Varying a minibinder against prephenate dehydrogenase

The target was prephenate dehydrogenase from Thalassotalea, possibly a single domain of it.

Target sequence: MNKSIEKHLIENISQLLKRSLKVDATLTELRADKQANFQSIFPQNGDFTVKADTFQPYIEEIANELLVWQQTQNNELLATMVKKIELLYSLIGKFESLYQQQ

Starting minibinder sequence: MSKKKKKKKKKIKKKILEAIMEPFEKALALYRRMINLIEELKEEEGGDEEALEELATFVDRLLLEFLIFTLRMIRKIRELP

Co-folded model of the target and the binder:
Amino acid sequence: MNKSIEKHLIENISQLLKRSLKVDATLTELRADKQANFQSIFPQNGDFTVKADTFQPYIEEIANELLVWQQTQNNELLATMVKKIELLYSLIGKFESLYQQQ
Amino acid sequence: MSKKKKKKKKKIKKKILEAIMEPFEKALALYRRMINLIEELKEEEGGDEEALEELATFVDRLLLEFLIFTLRMIRKIRELP
Repeated sequence: MNKSIEKHLIENISQLLKRSLKVDATLTELRADKQANFQSIFPQNGDFTVKADTFQPYIEEIANELLVWQQTQNNELLATMVKKIELLYSLIGKFESLYQQQ
Repeated sequence: MSKKKKKKKKKIKKKILEAIMEPFEKALALYRRMINLIEELKEEEGGDEEALEELATFVDRLLLEFLIFTLRMIRKIRELP
């Protein structure tokens, strides 16, 4: 029950982690030189409870929520996780387009 | 301190972060192969579908725990002075 959903979530969170390594390194360098800040890209947290200046803490929040979802199977938590994953893909893609695709 | 010391620390952190990701990438590759194999075995005659589902659930849990461990390690490394 819900095994294909769990595999899909694991794959998406893993992909977010992989893409975030370079993105967060670049973001940290740009902030040290005062050339960009995270709020310019992530102006509102949506349903996230964490507040951070890089992407990886937000990915960590989703991963911890998936651990809870494995035990509870709560559909509202699932919907929230999907929305958070979609938001992070969008914001990471936007950052990559602005600062790394050149 | 000096510019040279700051640059060396940044290079070390980058190498540590890349080294942390290598085991995770290998674990993810293994996870995919195991899930695919489990699905193939469930389609074979004589397979114990209930036991294979339990194995898949265990494998999912292990990768997720390693993913969380990896994220926590990255957070700690980035917090180092």

The structures and binding effects described here, however plausible, were computed rather than measured.

The first variant changed the binder's R to V at position 61, L to Q at 63 and L to F at 71. Predicted binding went down against the parent, meaning the best design so far, here the starting one. All three sites lay on the binder's second helix. V61 lost the arginine's contact with target L67, and Q63 only grazed target I10. F71 kept the leucine's partners and added target Q56, but binder L67 came off target L17. Thinner hydrophobic packing may explain the drop.

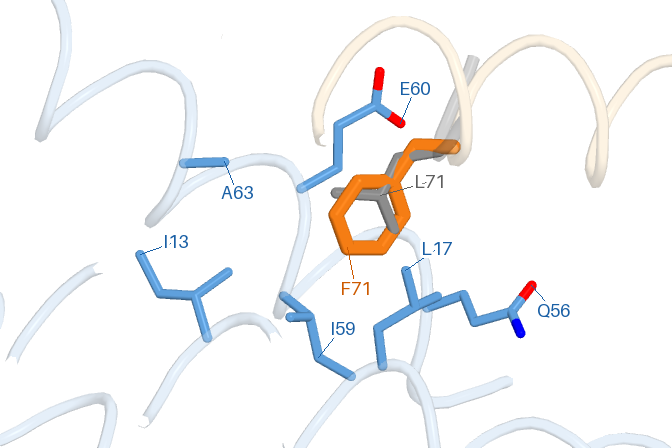
L to F at position 71 near target L17, Q56, I59 and E60, with the old side chain gray, the new one orange and target residues blue. The close-ups each come from a single predicted structure, whose polar contacts are dashed; the text follows the consensus of the predictions, so the two can differ.

The verdict on L to E at position 28, D to N at 60 and R to L at 78 was roughly unchanged predicted binding. E28, on the first helix, gained a salt bridge to target K18. N60 replaced a negative charge beside target E6 with a hydrogen bond, while L78 traded a hydrogen bond to target Q56 for contact with D24 and A25. Binder R32 lost its salt bridge to target E11, so gains and losses may have cancelled. The parent stayed.

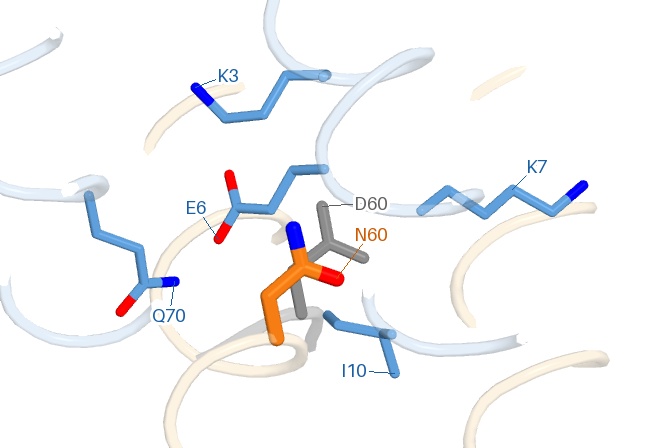
D to N at position 60, with target K3, E6, K7 and I10.

The variant with L to Q at position 71 and R to Q at 72 showed a loss of predicted affinity. L71 had rested against target L17, I59 and E60. Glutamine gave up I59 and made a backbone hydrogen bond with target Q56. Position 72 had hardly engaged the target, so the likelier cause was a polar amide placed among hydrophobic side chains.

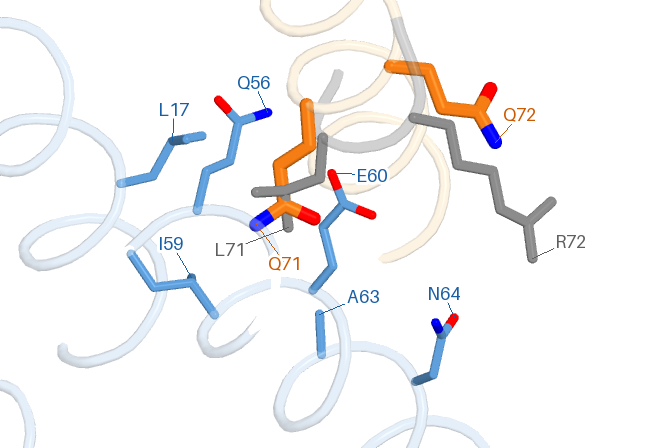
L to Q at position 71 and R to Q at 72, with target L17, I59, E60 and N64.

Following F to M at position 24, L to G at 71 and R to E at 78, modelled binding was reduced. Glycine, lacking a side chain, left target I59 and E60 and scarcely reached L17. E78 lost the hydrogen bond to target Q56, and M24 shifted from target S14 toward K18 while keeping L17. The gap at 71 was a plausible cause, though it was not tested alone.

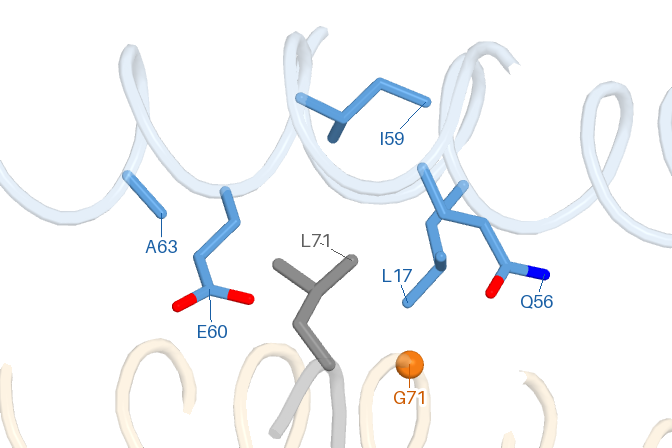
L to G at position 71, with target L17, Q56, I59 and E60.

Predicted affinity after L to F at position 64 and L to Y at 71 decreased sharply relative to the parent. The leucines had covered target A63, L66 and L67 at one site and L17, I59 and E60 at the other. The variant could not be placed reliably on the target, leaving no new contacts to interpret. Two aromatic rings may have been too bulky.

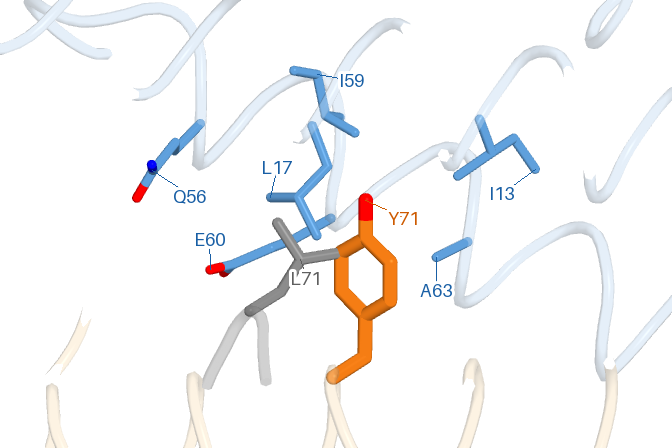
L to Y at position 71, with target I13, L17, I59 and E60.

The next change was K to R at position 10 with D to N at 60, and the binder's predicted hold became tighter. N60 lay against target E6 and I10 as the aspartate had, but without a negative charge beside E6. R10 lost the lysine's salt bridge to target E29, while binder Y31 picked up target K7. Relief of repulsion seemed the likeliest explanation, although N60 had brought no net gain with different companions earlier. This variant became the parent.

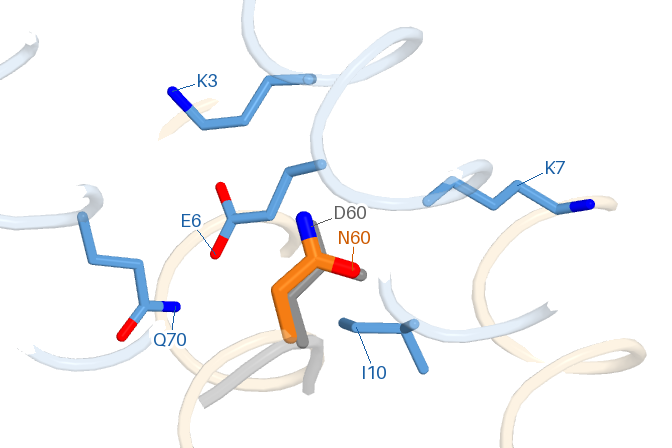
D to N at position 60, with target E6, K7 and I10.

With R to K at position 61 and L to I at 67 on the binder, computed binding was about flat against the new parent. I67 met target I13 just as leucine had, suggesting that either aliphatic shape fitted. K61 had less contact with target L67, while binder N60 gained a hydrogen bond to target E6. Neither substitution was kept.

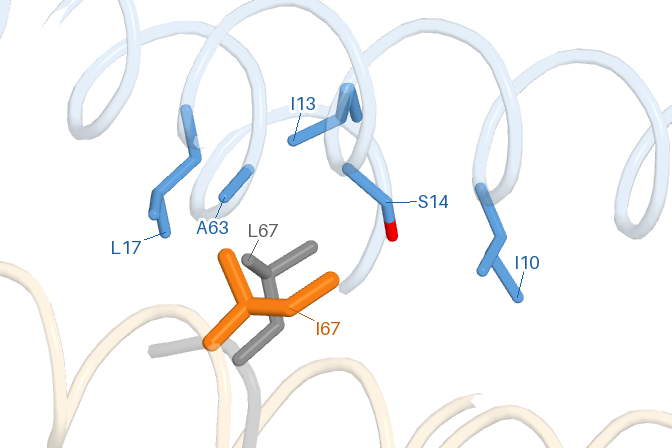
L to I at position 67, with target I10, I13, S14 and L17.

For E to Q at position 25, R to N at 32 and N to Y at 60, the verdict was greatly reduced predicted binding. Position 25 stayed marginal, and N32 lost the arginine's salt bridge to target E11. Y60 spread across target K3, E6, K7 and I10, while binder Y31 lost K7 and I10 and binder F24 lost target L17. The new ring may have won its contacts by displacing the first helix.

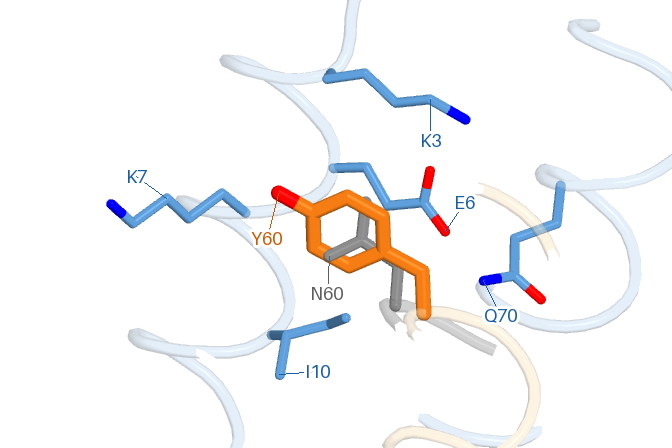
N to Y at position 60, with target K3, E6, K7 and I10.

A variant carrying R to Q at position 32, I to M at 35 and R to K at 61 came out near parity in predicted affinity. Q32 held target E11 through a hydrogen bond instead of a salt bridge, M35 took over the contact with target K7, and K61 slipped off target L67. A neutral partner for E11 appeared adequate here, but the parent stayed.

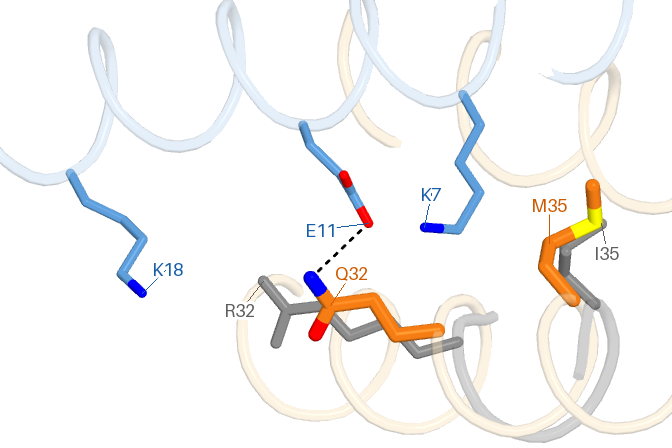
R to Q at position 32 and I to M at 35, with target K7, E11 and K18.

Following L to D at position 71 and R to M at 72, binding was predicted to weaken. D71 formed hydrogen bonds with target Q56, but abandoned L17 and I59 and brought a negative charge close to E60. M72 found no lasting partner. The new polar bonds apparently could not repay the repulsion and lost packing.

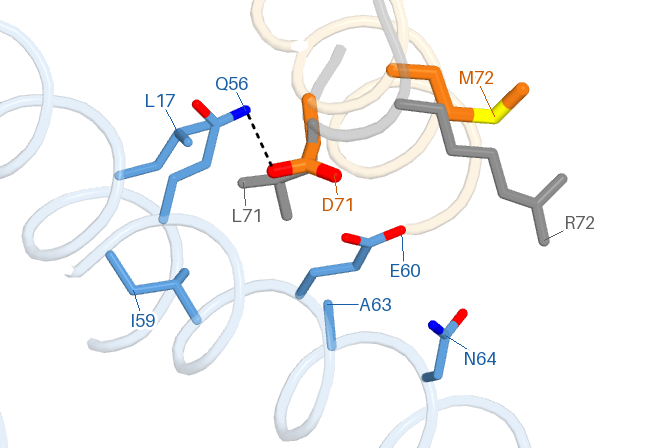
L to D at position 71 and R to M at 72, with target L17, Q56, I59 and E60.

With E to L at position 25, L to I at 64 and I to G at 74, predicted affinity increased over the parent. E25 had only brushed target K18, whereas leucine settled against it, plausibly along the lysine's hydrocarbon stem. I64 kept target L66 and L67 and exchanged A63 and Q70 for I10. G74 gave up only faint contacts. Elsewhere, binder R10 formed a salt bridge to target E29 and binder E18 met target L21. Better packing may have helped, though no substitution was isolated. All three were carried forward in the new parent.

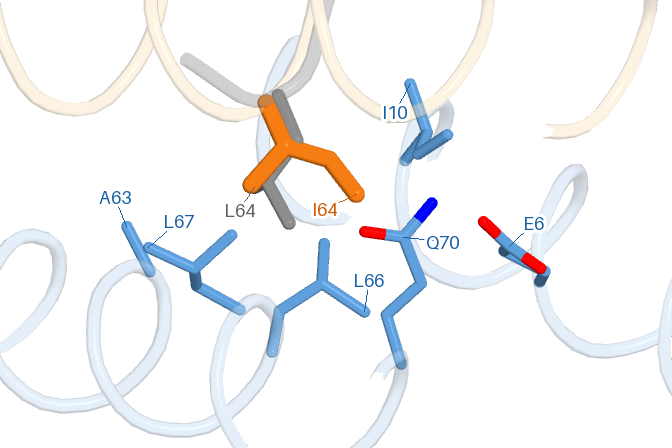
L to I at position 64, with target I10, A63, L66 and L67.

Changing L to E at position 28 and R to K at 61 left the modelled hold neither clearly tighter nor looser. E28 swapped contact with target S14 for a salt bridge to K18, and K61 leaned on target Q70. As in the earlier E28 variant, binder R32 lost its bridge to target E11, so one ion pair may simply have replaced another. The parent was retained.

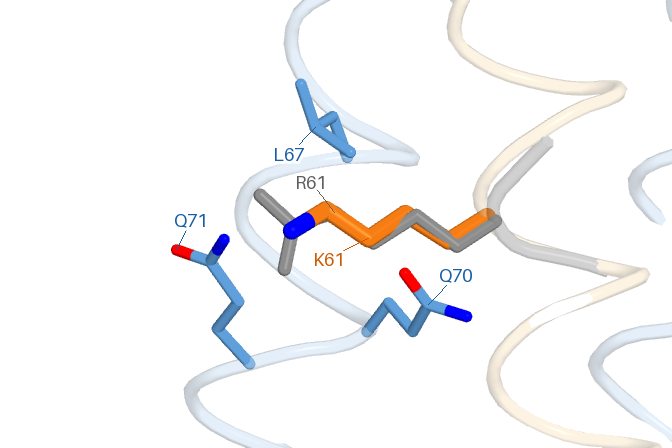
R to K at position 61, with target L67, Q70 and Q71.

R to K at position 61 and K to A at 76 on the binder left predicted binding essentially flat. K61 again met target Q70, which the arginine had only skimmed, and position 76 had no stable target contact before or after. Neither substitution seemed to matter much, and neither was adopted.

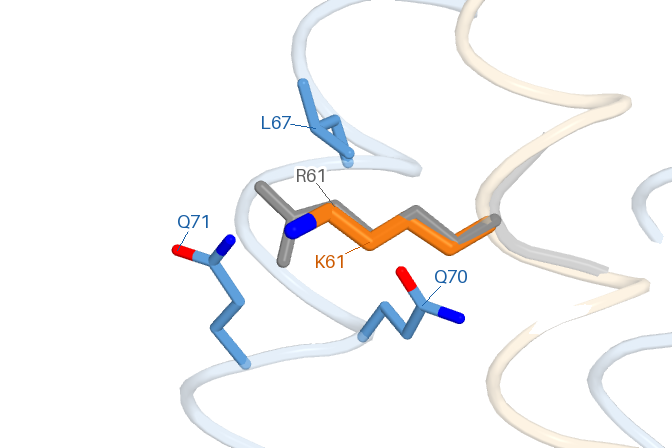
R to K at position 61, shown beside target L67, Q70 and Q71.

The verdict on M to L at position 21 and L to Q at 71 was much weaker predicted binding. The new leucine kept target L17 but lost target L21, and binder L28 came off target S14. Q71 still touched target L17, I59 and E60, so the contacts alone hardly explained so large a drop. Burying a polar amide there may have been costly.

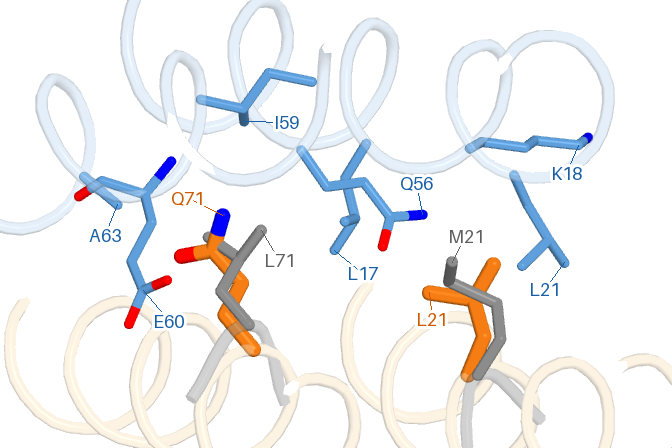
L to Q at position 71 and M to L at 21, with target L17, L21, I59 and E60.

The variant with R to E at position 32 and R to D at 78 showed a large loss of predicted affinity. At 32, a salt bridge with target E11 became a meeting of like charges. The short D78 lost the arginine's hydrogen bond and packing with target Q56, and binder R10 lost its bridge to target E29. Since a neutral Q32 had been tolerated, repulsion probably mattered more at 32 than the missing bridge.

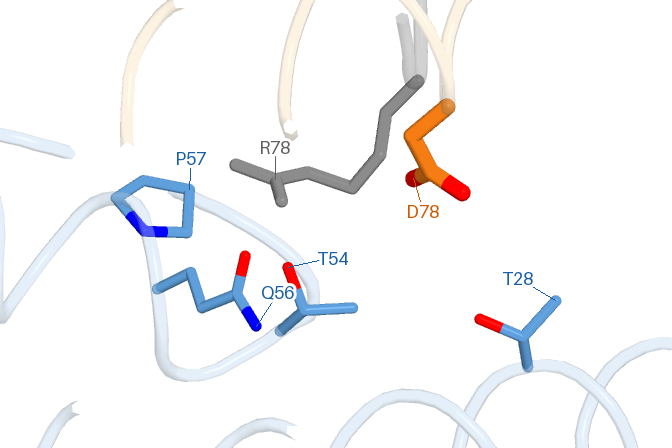
R to D at position 78, with target T28, T54, Q56 and P57.

Following E to S at position 65 and I to T at 68, computed binding was reduced. S65 lost a slight contact with target L67. T68 still lay against target A63 and L67, but threonine is smaller and more polar than isoleucine and probably suited that nonpolar patch less well. Binder T57 also lost its backbone hydrogen bond with target Q70.

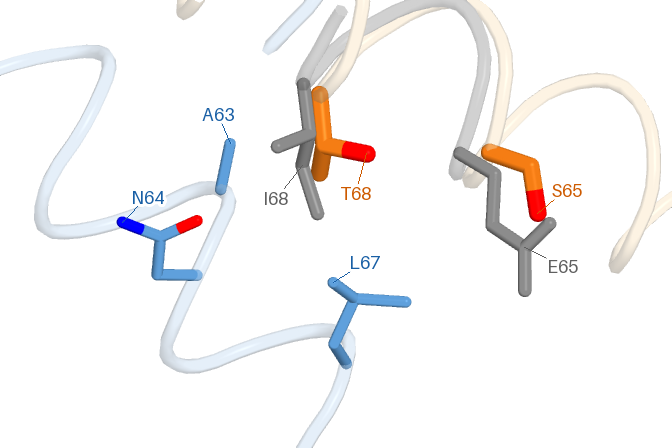
I to T at position 68 and E to S at 65, with target A63, N64 and L67.

After E to Y at position 53 and N to Y at 60, predicted affinity decreased steeply from the parent's. E53 had scarcely reached target K3, whereas N60 had hydrogen-bonded to target E6 and rested on I10. No trustworthy bound arrangement emerged to explain the result. Both variants containing Y60 fared very poorly, suggesting too little room for the ring, though each carried other substitutions.

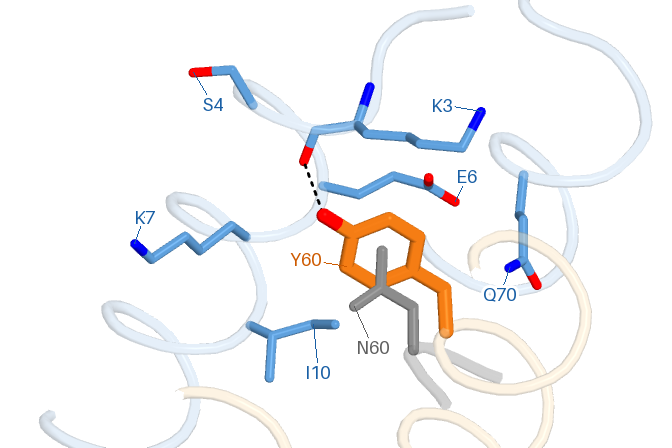
N to Y at position 60, with target K3, S4, E6, K7 and I10.

The best design overall combined K to R at position 10, E to L at 25, D to N at 60, L to I at 64 and I to G at 74. It was predicted to bind better than the start, with a confidently modelled interface.

Final sequence: MSKKKKKKKRKIKKKILEAIMEPFLKALALYRRMINLIEELKEEEGGDEEALEELATFVNRLLIEFLIFTLRMGRKIRELP

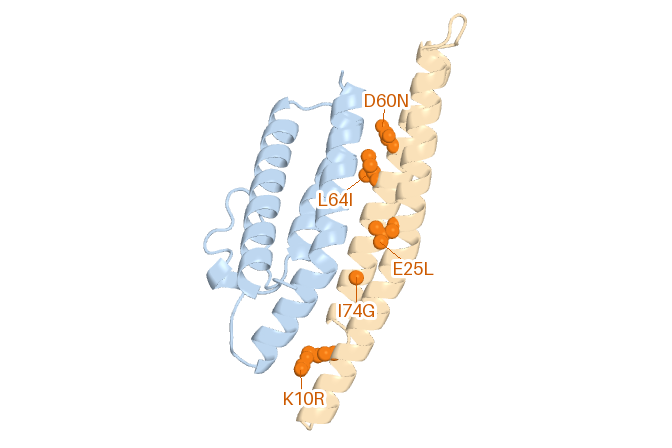
The whole final complex, with the target pale blue, the binder pale orange and side chains that differ from the start as orange spheres.

The predictions favored a hydrophobic core on the binder's second helix: leucine at 71 against target L17 and I59, isoleucine at 68 against A63 and L67, and leucine or isoleucine at 64 and 67. Binder L63 and Y31 covered target I10. Along the first helix, M21, F24 and L25 supplied nonpolar contact with target S14, L17, K18 and L21. Because substitutions always came in groups, these individual preferences remained inferences.

Around that core, the predictions favored a small neutral amide at 60 beside target E6, and arginine or glutamine at 32 facing E11. The best design also kept R75 paired with target E60 and R78 bonded to target Q56, while position 61 accepted arginine or lysine. The predictions argued against acidic residues facing the target's glutamates, aromatic rings at 60, 64 or 71, polar side chains at 68 or 71, and glycine at 71, where every variant that replaced the leucine fared worse.